# Side-chain substitutions in a nanobody against a DUF4303 domain-containing protein

Target, a DUF4303 domain-containing protein: MTDRPETFLAHLRTAAVGVLERFPAELRPEIYVLSFRVWRVDDDDRRPYVAIGHNTETQYERERDPDDDGEARWNYAYWRLEGFETLGNVPEDPVGSRVYEEEVRSLGVWYDGEFDLDRLLDDEDVAARAALLRAHFCDAVIDLARHLHADGVIERVLGRPLPVVVFDMARPGWEAHATRAANPPALIEDFTAWLRDAGEI

Starting nanobody, numbered sequentially like the target: QVQLQESGGGLVQPGGSLRLSCAASGFAVSWFPMSWVRQAPGEGREWVSTIKGLKGRIYYADSVKGRFTIARDNVKNTLYLLMDSLKSDDTAVYYCARRGSGDLDKYYWGQGTQVTVSS

Structure prediction before any mutation:
Amino acid sequence: MTDRPETFLAHLRTAAVGVLERFPAELRPEIYVLSFRVWRVDDDDRRPYVAIGHNTETQYERERDPDDDGEARWNYAYWRLEGFETLGNVPEDPVGSRVYEEEVRSLGVWYDGEFDLDRLLDDEDVAARAALLRAHFCDAVIDLARHLHADGVIERVLGRPLPVVVFDMARPGWEAHATRAANPPALIEDFTAWLRDAGEI
Amino acid sequence: QVQLQESGGGLVQPGGSLRLSCAASGFAVSWFPMSWVRQAPGEGREWVSTIKGLKGRIYYADSVKGRFTIARDNVKNTLYLLMDSLKSDDTAVYYCARRGSGDLDKYYWGQGTQVTVSS
Repeated sequence: MTDRPETFLAHLRTAAVGVLERFPAELRPEIYVLSFRVWRVDDDDRRPYVAIGHNTETQYERERDPDDDGEARWNYAYWRLEGFETLGNVPEDPVGSRVYEEEVRSLGVWYDGEFDLDRLLDDEDVAARAALLRAHFCDAVIDLARHLHADGVIERVLGRPLPVVVFDMARPGWEAHATRAANPPALIEDFTAWLRDAGEI
Repeated sequence: QVQLQESGGGLVQPGGSLRLSCAASGFAVSWFPMSWVRQAPGEGREWVSTIKGLKGRIYYADSVKGRFTIARDNVKNTLYLLMDSLKSDDTAVYYCARRGSGDLDKYYWGQGTQVTVSS
């Protein structure tokens, strides 16, 4: 058996480079932002994934609202929801699925059984484990962005440093914290200004 | 998969009130521009109200200003239309709609809920 990542973050660091390299070359000059969108299959915290994508100046201009340019600029709902790839505990990422499950089981935060909302509401141990699973995956996604910046991967592949906006699809507003944690401050001055103007920070 | 399901319609007397609900799945309502649109018998669709984006900016058609209130509940992932001071002219099928993104100008629609205002 050859090189296999020992941690889920190590897997993400390798796989994300490939995702960036597969962005269409004709779009790269106008990409102004990268999108990391965390979600969960069937809302099950044991099945998290991150959708890695982008937005372009052309798409922003198509969607801009004269009364509020910031929504089209920084809200993923106005962006391209195509051309993204997913990494995590999903069939599209079989290596990531295996490494993720091994890691969270070894950390003692996994729980067995079918996903059941009543269990989350009624069982404090399951609820606590679900919260730890959420935190673990979201931390890995933030750390991925930090590593892509620190290793110069974004600049190498896409030609310049770009902000990475990090969303949790279940937690509107969390992107304020996550994006500040994920980026050098200079790259997100306009994003931060928009959030202040909107009263989000 | 994006799905929208309206409910809460019914028969009401003029001057009455109703609350319509639109249960959403496949996306979070708080992120997307969401609208109510109505269609009276034999007429085209008429825009009623929109709540827009993360900031939640709200717009109303002149015909409903002061009488209708749009709202959303992120916990229940549901869009609401609170209708007061209903008139016979408000009789219509009411639809909720979400604007597409990535596939510009595409809309996702529910099946609608009937509101009938009759004495």

All structures and binding effects described here were computed, not measured.

## CDR2 near target Asp65 and Glu71

The first mutant, Lys55Ile + Arg99Val, brought a predicted loss in complex formation. Binder Lys55 had formed a salt bridge with target Asp197, and Arg99 another with target Glu63. Neither aliphatic replacement could pair with a carboxylate, which may explain the loss, but the mutant gave no reliable model in which to check this. The starting nanobody remained the working design.

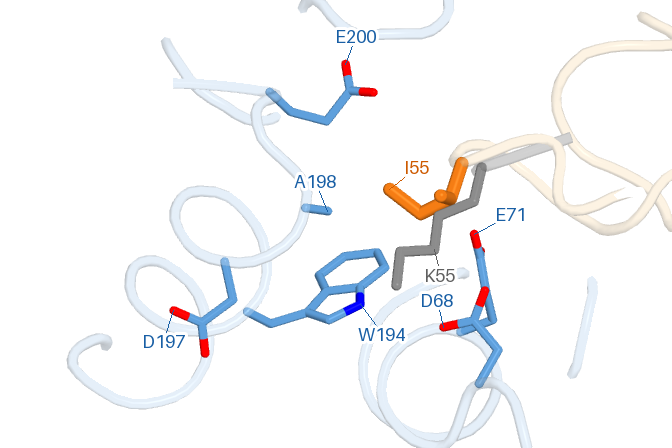
Lys55Ile near target Glu71, Asp197 and Ala198, with the old side chain in gray, the new one in orange and target residues in blue. The close-ups each come from a single predicted structure, whose polar contacts are dashed; the text goes by what most predictions agree on, which may be fewer bonds.

Against the working design, Phe27Ser + Lys55Val roughly tied on predicted affinity and was not kept. Binder position 27 only grazed the target with either side chain. Val55 gave up the salt bridge to target Asp197 but retained the backbone hydrogen bond to Glu71 and added packing against Trp194. That bridge therefore seemed replaceable, casting some suspicion on Arg99Val in the preceding mutant.

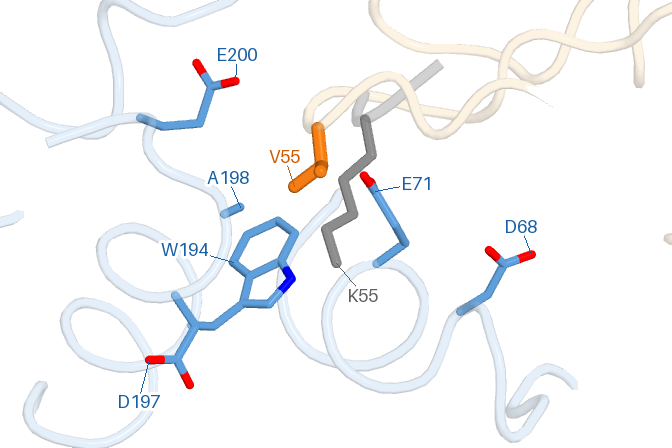
Lys55Val near target Glu71, Trp194, Asp197 and Ala198.

With Lys52Tyr, the predicted grip on the target loosened sharply. Binder Lys52 had formed a salt bridge with Asp65 in a target loop, and the mutant could not be placed with confidence. This single substitution showed that the position mattered, although either the missing charge or the bulky ring could have been responsible.

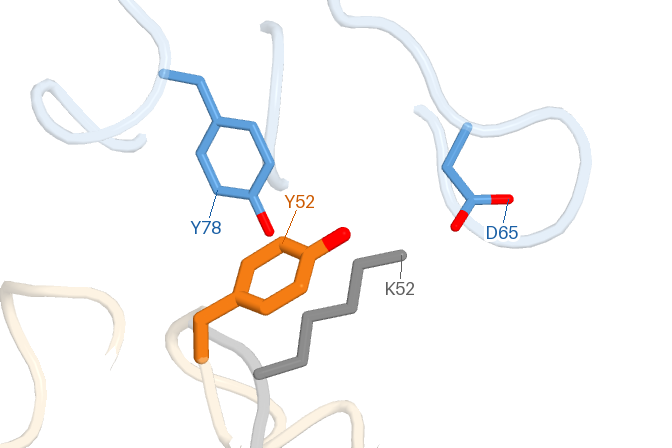
Lys52Tyr beside target Asp65 and Tyr78.

Gly53Tyr + Leu104Gln caused a large loss in predicted complex formation. Binder Gly53 had lightly touched target Glu71, Asn75 and Tyr78, while Leu104 had rested against the helical target residues Arg62 and Glu63. No dependable binding geometry emerged. A tyrosine may not have fitted the space around the glycine, but the two substitutions were not tested apart.

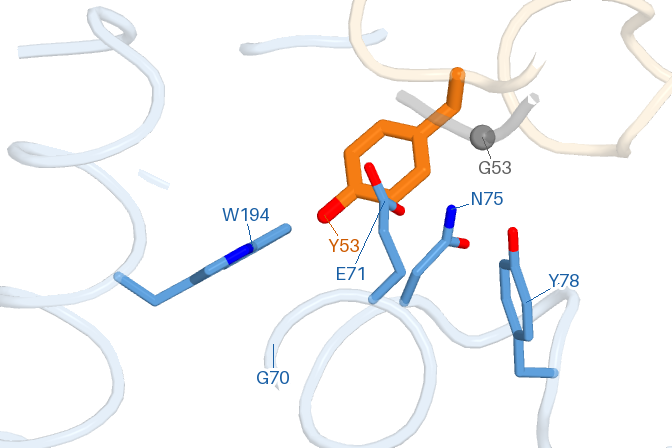
Gly53Tyr, overlaid on the earlier design's pose, among target Glu71, Asn75 and Tyr78.

## Contacts with target Glu63, Asp67 and Glu200

Ser30Lys + Leu104Lys won on predicted affinity and became the working design. Binder Ser30 had packed against target Pro172, whereas Lys30 formed a salt bridge with Glu200. Lys104 preserved the leucine's packing against target Glu63, bonded to that residue through its own backbone, and added a hydrogen bond to the backbone of target Arg62. Binder Trp31 and Leu54 also gained contact with target Trp194. Long, positive side chains plausibly suited these acidic surroundings, though neither lysine could be credited alone.

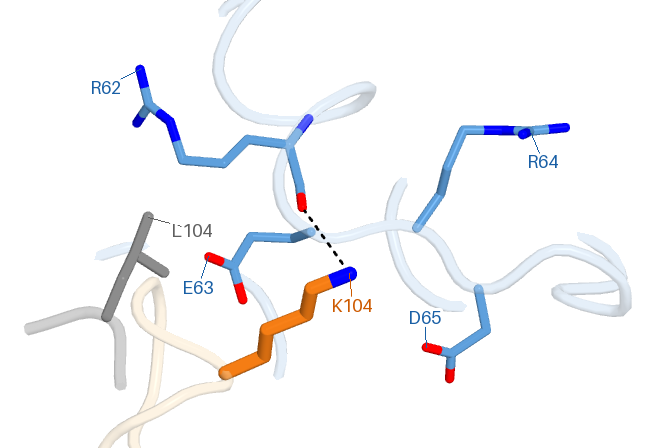
Leu104Lys beside target Arg62 and Glu63, with the old binder overlaid on the new pose.

The modelled grip of the Arg57Phe mutant loosened. Binder Arg57 had lain against target Asp67, and the phenylalanine touched both Asp67 and Asp68. An uncharged ring was probably a poorer partner for this acidic stretch, despite the wider contact. The backbone hydrogen bond from binder Lys55 to target Glu71 also disappeared.

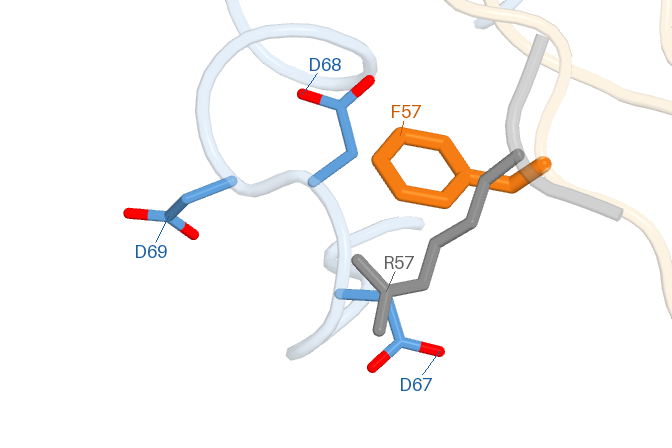
Arg57Phe beside target Asp67, Asp68 and Asp69.

For Gly53Ser + Leu54Val, the computed consequence was a large loss in binding. The local contacts did not readily explain it: Ser53 gained hydrogen bonds to target Glu71 and Tyr78, and Val54 still touched target Trp194 and Glu200, though no longer Ala198. In CDR3, however, binder Asp103 and Lys104 each lost a contact with target Glu63. New bonds in one loop may thus have come at the expense of the fit of another.

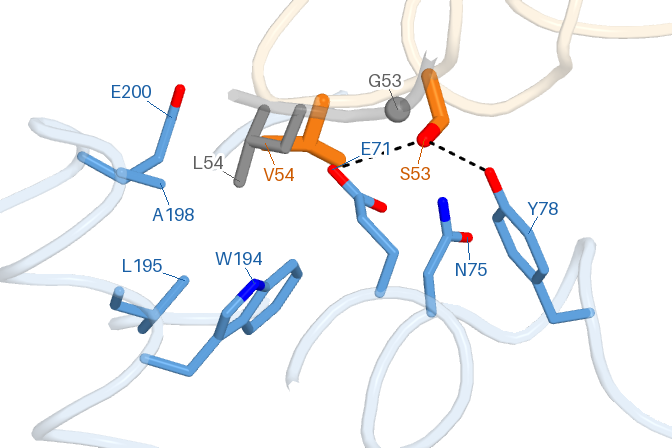
Gly53Ser + Leu54Val among target Glu71, Tyr78, Trp194 and Ala198.

## CDR3 near target Glu63 and Ala77

Against the working design, Gly100Ala + Asp103Gly lost heavily on predicted affinity. Ala100 lacked the glycine's light contact with target Ala77, and Gly103 no longer made the backbone hydrogen bond to target Glu63. Between them, binder Gly102 lost its main-chain bond to target Trp79. Because glycine permits backbone angles that other residues resist, removing one and adding another may have reshaped the loop.

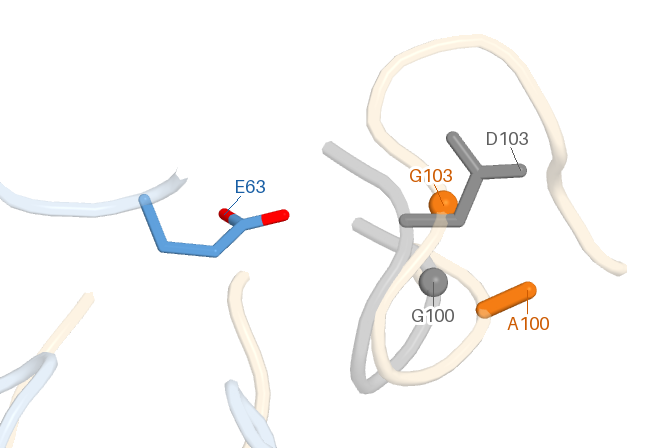
Gly100Ala + Asp103Gly with target Glu63.

The predicted grip also loosened with Gly100Arg. The arginine found no lasting partner on the target, while binder Trp31 lost contact with target Trp194 and binder Lys55 lost its backbone bond to target Glu71. Extra positive charge was evidently not enough in itself. As neither alanine nor arginine engaged the target here, glycine probably served the shape of the loop.

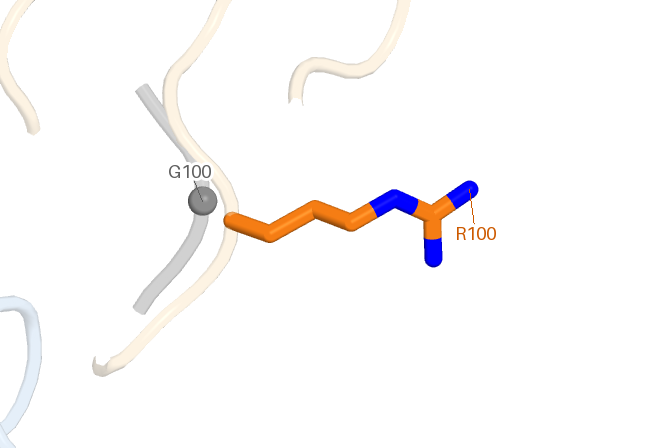
Gly100Arg, with no target residue near enough to be drawn.

## Target residues Asp67 to Trp79

Trp31Met + Pro33Asn produced a predicted gain in complex formation and was carried forward. Binder Trp31 had packed against target Asn75, Tyr76, Glu175 and Trp194. The slimmer methionine kept only the Tyr76 packing and the backbone hydrogen bond to Asn75. Where Pro33 had simply rested against target Tyr78, Asn33 supplied a hydrogen bond, and binder Phe32 exchanged target Tyr76 for Met169. The new polar bond, an easier fit at position 31, or both may have outweighed the lost packing.

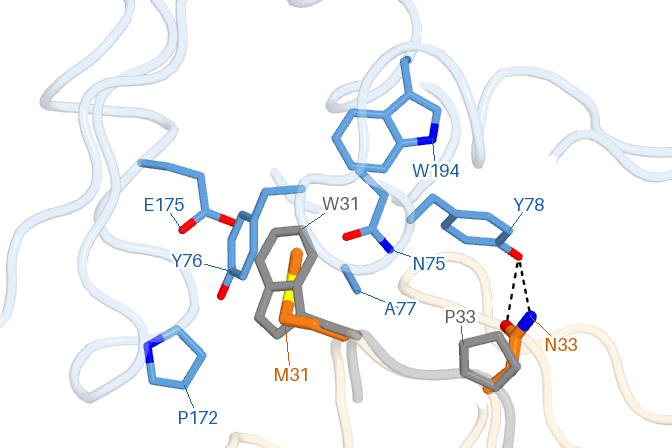
Trp31Met + Pro33Asn near target Asn75, Tyr76, Tyr78 and Trp194.

Against this new working design, Lys55Arg + Arg57Asn came out about even on predicted affinity and was set aside. Arg55 retained the backbone bond to target Glu71 but lacked the lysine's salt bridges to Asp69 and Asp197. Asn57 scarcely reached target Asp67, with which the arginine had formed a salt bridge and a hydrogen bond. The contacts did not explain the tie, although salt bridges exposed to water often contribute little.

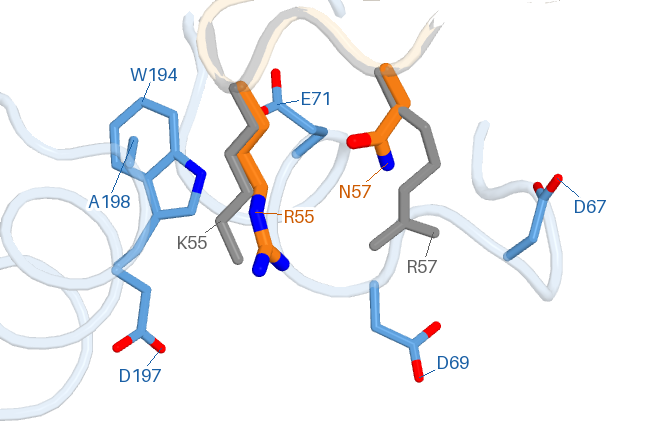
Lys55Arg + Arg57Asn near target Asp67, Asp69, Glu71 and Asp197.

The computed grip of Gly102Asp + Asp103Ile was far weaker. The backbone of binder Gly102 had bonded to target Gln59 and to the main chain of Tyr78 and Trp79, and that of binder Asp103 to target Glu63. The mutant yielded no trustworthy complex. A side chain at position 102 may have obstructed this close approach, although the branched isoleucine could also have disturbed it.

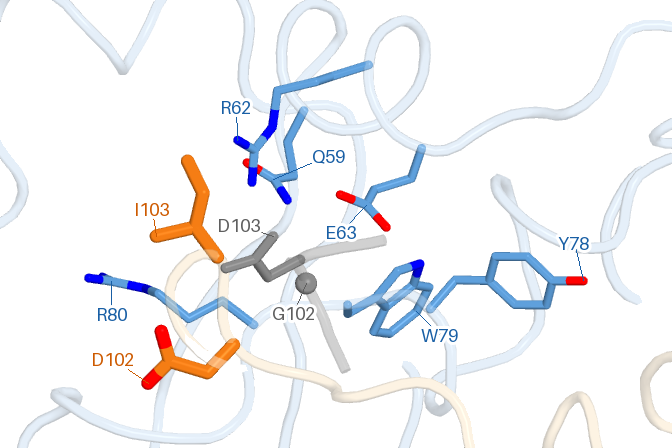
Gly102Asp + Asp103Ile, overlaid on the earlier design's pose, near target Gln59, Glu63, Tyr78 and Trp79.

## The nonpolar surface at target Leu81, Met169, Pro172 and Trp194

Ala28Pro gave a gain in predicted complex formation and joined the working design. Binder Ala28 had touched target Pro172, and the proline ring extended this contact to Met169. Proline probably suited the nonpolar patch and may also have stiffened CDR1. The gain came despite loss of the salt bridge between binder Lys55 and target Asp197.

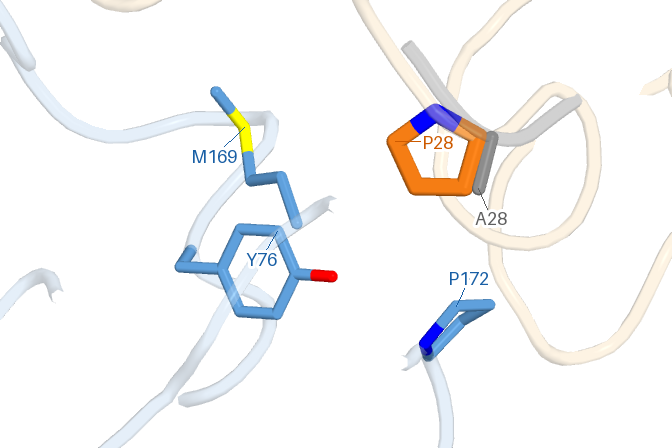
Ala28Pro beside target Tyr76, Met169 and Pro172.

Met31Trp + Leu54Ile lost to the working design by a wide margin on predicted affinity. The restored tryptophan spread over target Asn75, Tyr76, Phe167, Pro172, Glu175 and Trp194, but Ile54 did not reach target Ala198. Binder Phe32 also left target Met169, and binder Arg99 lost its salt bridge to target Asp65. Both mutants with a β-branched residue at position 54 had now lost its Ala198 contact and fared much worse. This suggested a preference for leucine, although each carried a second substitution.

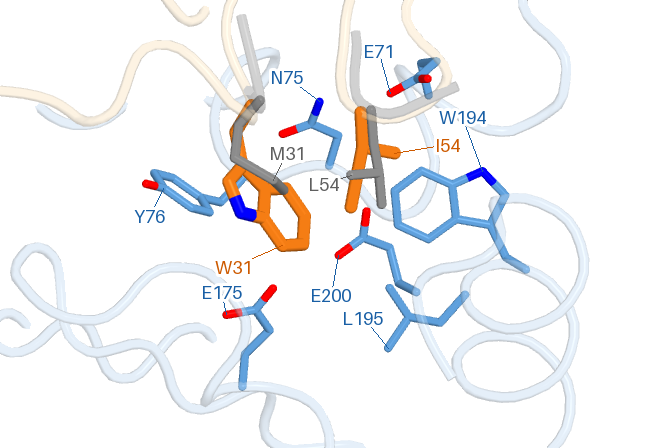
Met31Trp + Leu54Ile among target Glu71, Tyr76, Glu175, Trp194 and Glu200.

With Ser101Glu + Tyr108Asn, the modelled grip loosened. Glu101 still packed against target Leu81 but lacked the serine's hydrogen bond to the backbone of target Ala77, and it brought negative charge toward an already acidic target. Binder position 108 made no stable contact in either form. Position 101 was thus the likelier cause, although an effect of Tyr108Asn within the nanobody could not be excluded.

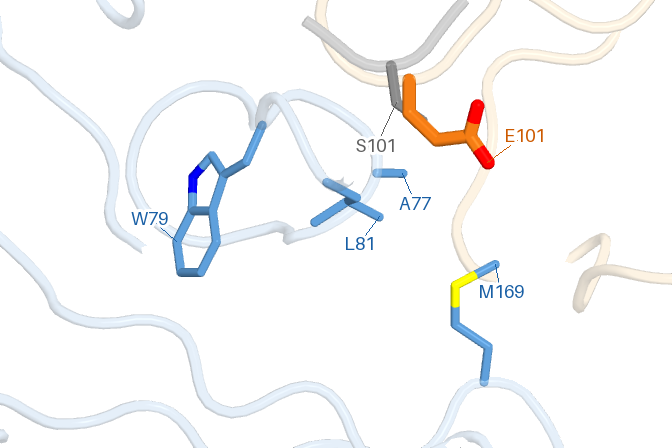
Ser101Glu near target Ala77, Trp79 and Leu81.

## The interface as a whole

The best design of the series carried Ala28Pro + Ser30Lys + Trp31Met + Pro33Asn + Leu104Lys. It ranked far above the starting nanobody in predicted binding, and its interface was modelled with confidence.

Final sequence: QVQLQESGGGLVQPGGSLRLSCAASGFPVKMFNMSWVRQAPGEGREWVSTIKGLKGRIYYADSVKGRFTIARDNVKNTLYLLMDSLKSDDTAVYYCARRGSGDKDKYYWGQGTQVTVSS

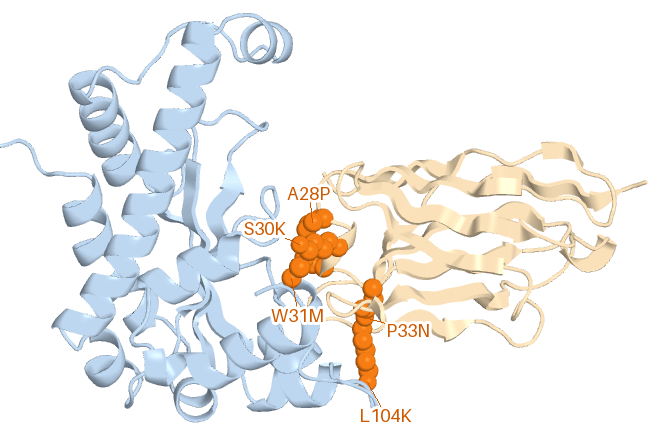
The final complex, with the target in pale blue, the binder in pale orange and side chains that differ from the start as orange spheres.

The predictions favored a binder that placed positive side chains at specific acidic sites on the target: Lys52 at Asp65 and Asp67, Arg99 at Glu63 and Asp65, and Lys30 at Glu200, with Lys104 bonding to the backbone of Arg62. They also favored nonpolar residues of moderate size, with Pro28 on target Met169 and Pro172, Met31 on target Tyr76, and Leu54 on target Trp194 and Ala198. Along target Ala77 to Trp79, small binder residues supplied the hydrogen bonds: Asn33, Ser101 and the backbone of Gly102. Of these preferences, only Pro28 and Lys52 rested on single substitutions.

Binder positions 27 and 55 appeared more tolerant, and position 57 accepted asparagine in a double mutant. The predictions argued against aromatic rings at 52 and 57 and arginine at 100. On the less certain evidence of paired substitutions, they also disfavored replacing Gly53 or Gly102, β-branching at 54, tryptophan at 31, valine at 99, glutamate at 101, and glycine or isoleucine at 103. Added contacts at one position were no assurance of better predicted binding when another loop lost its own.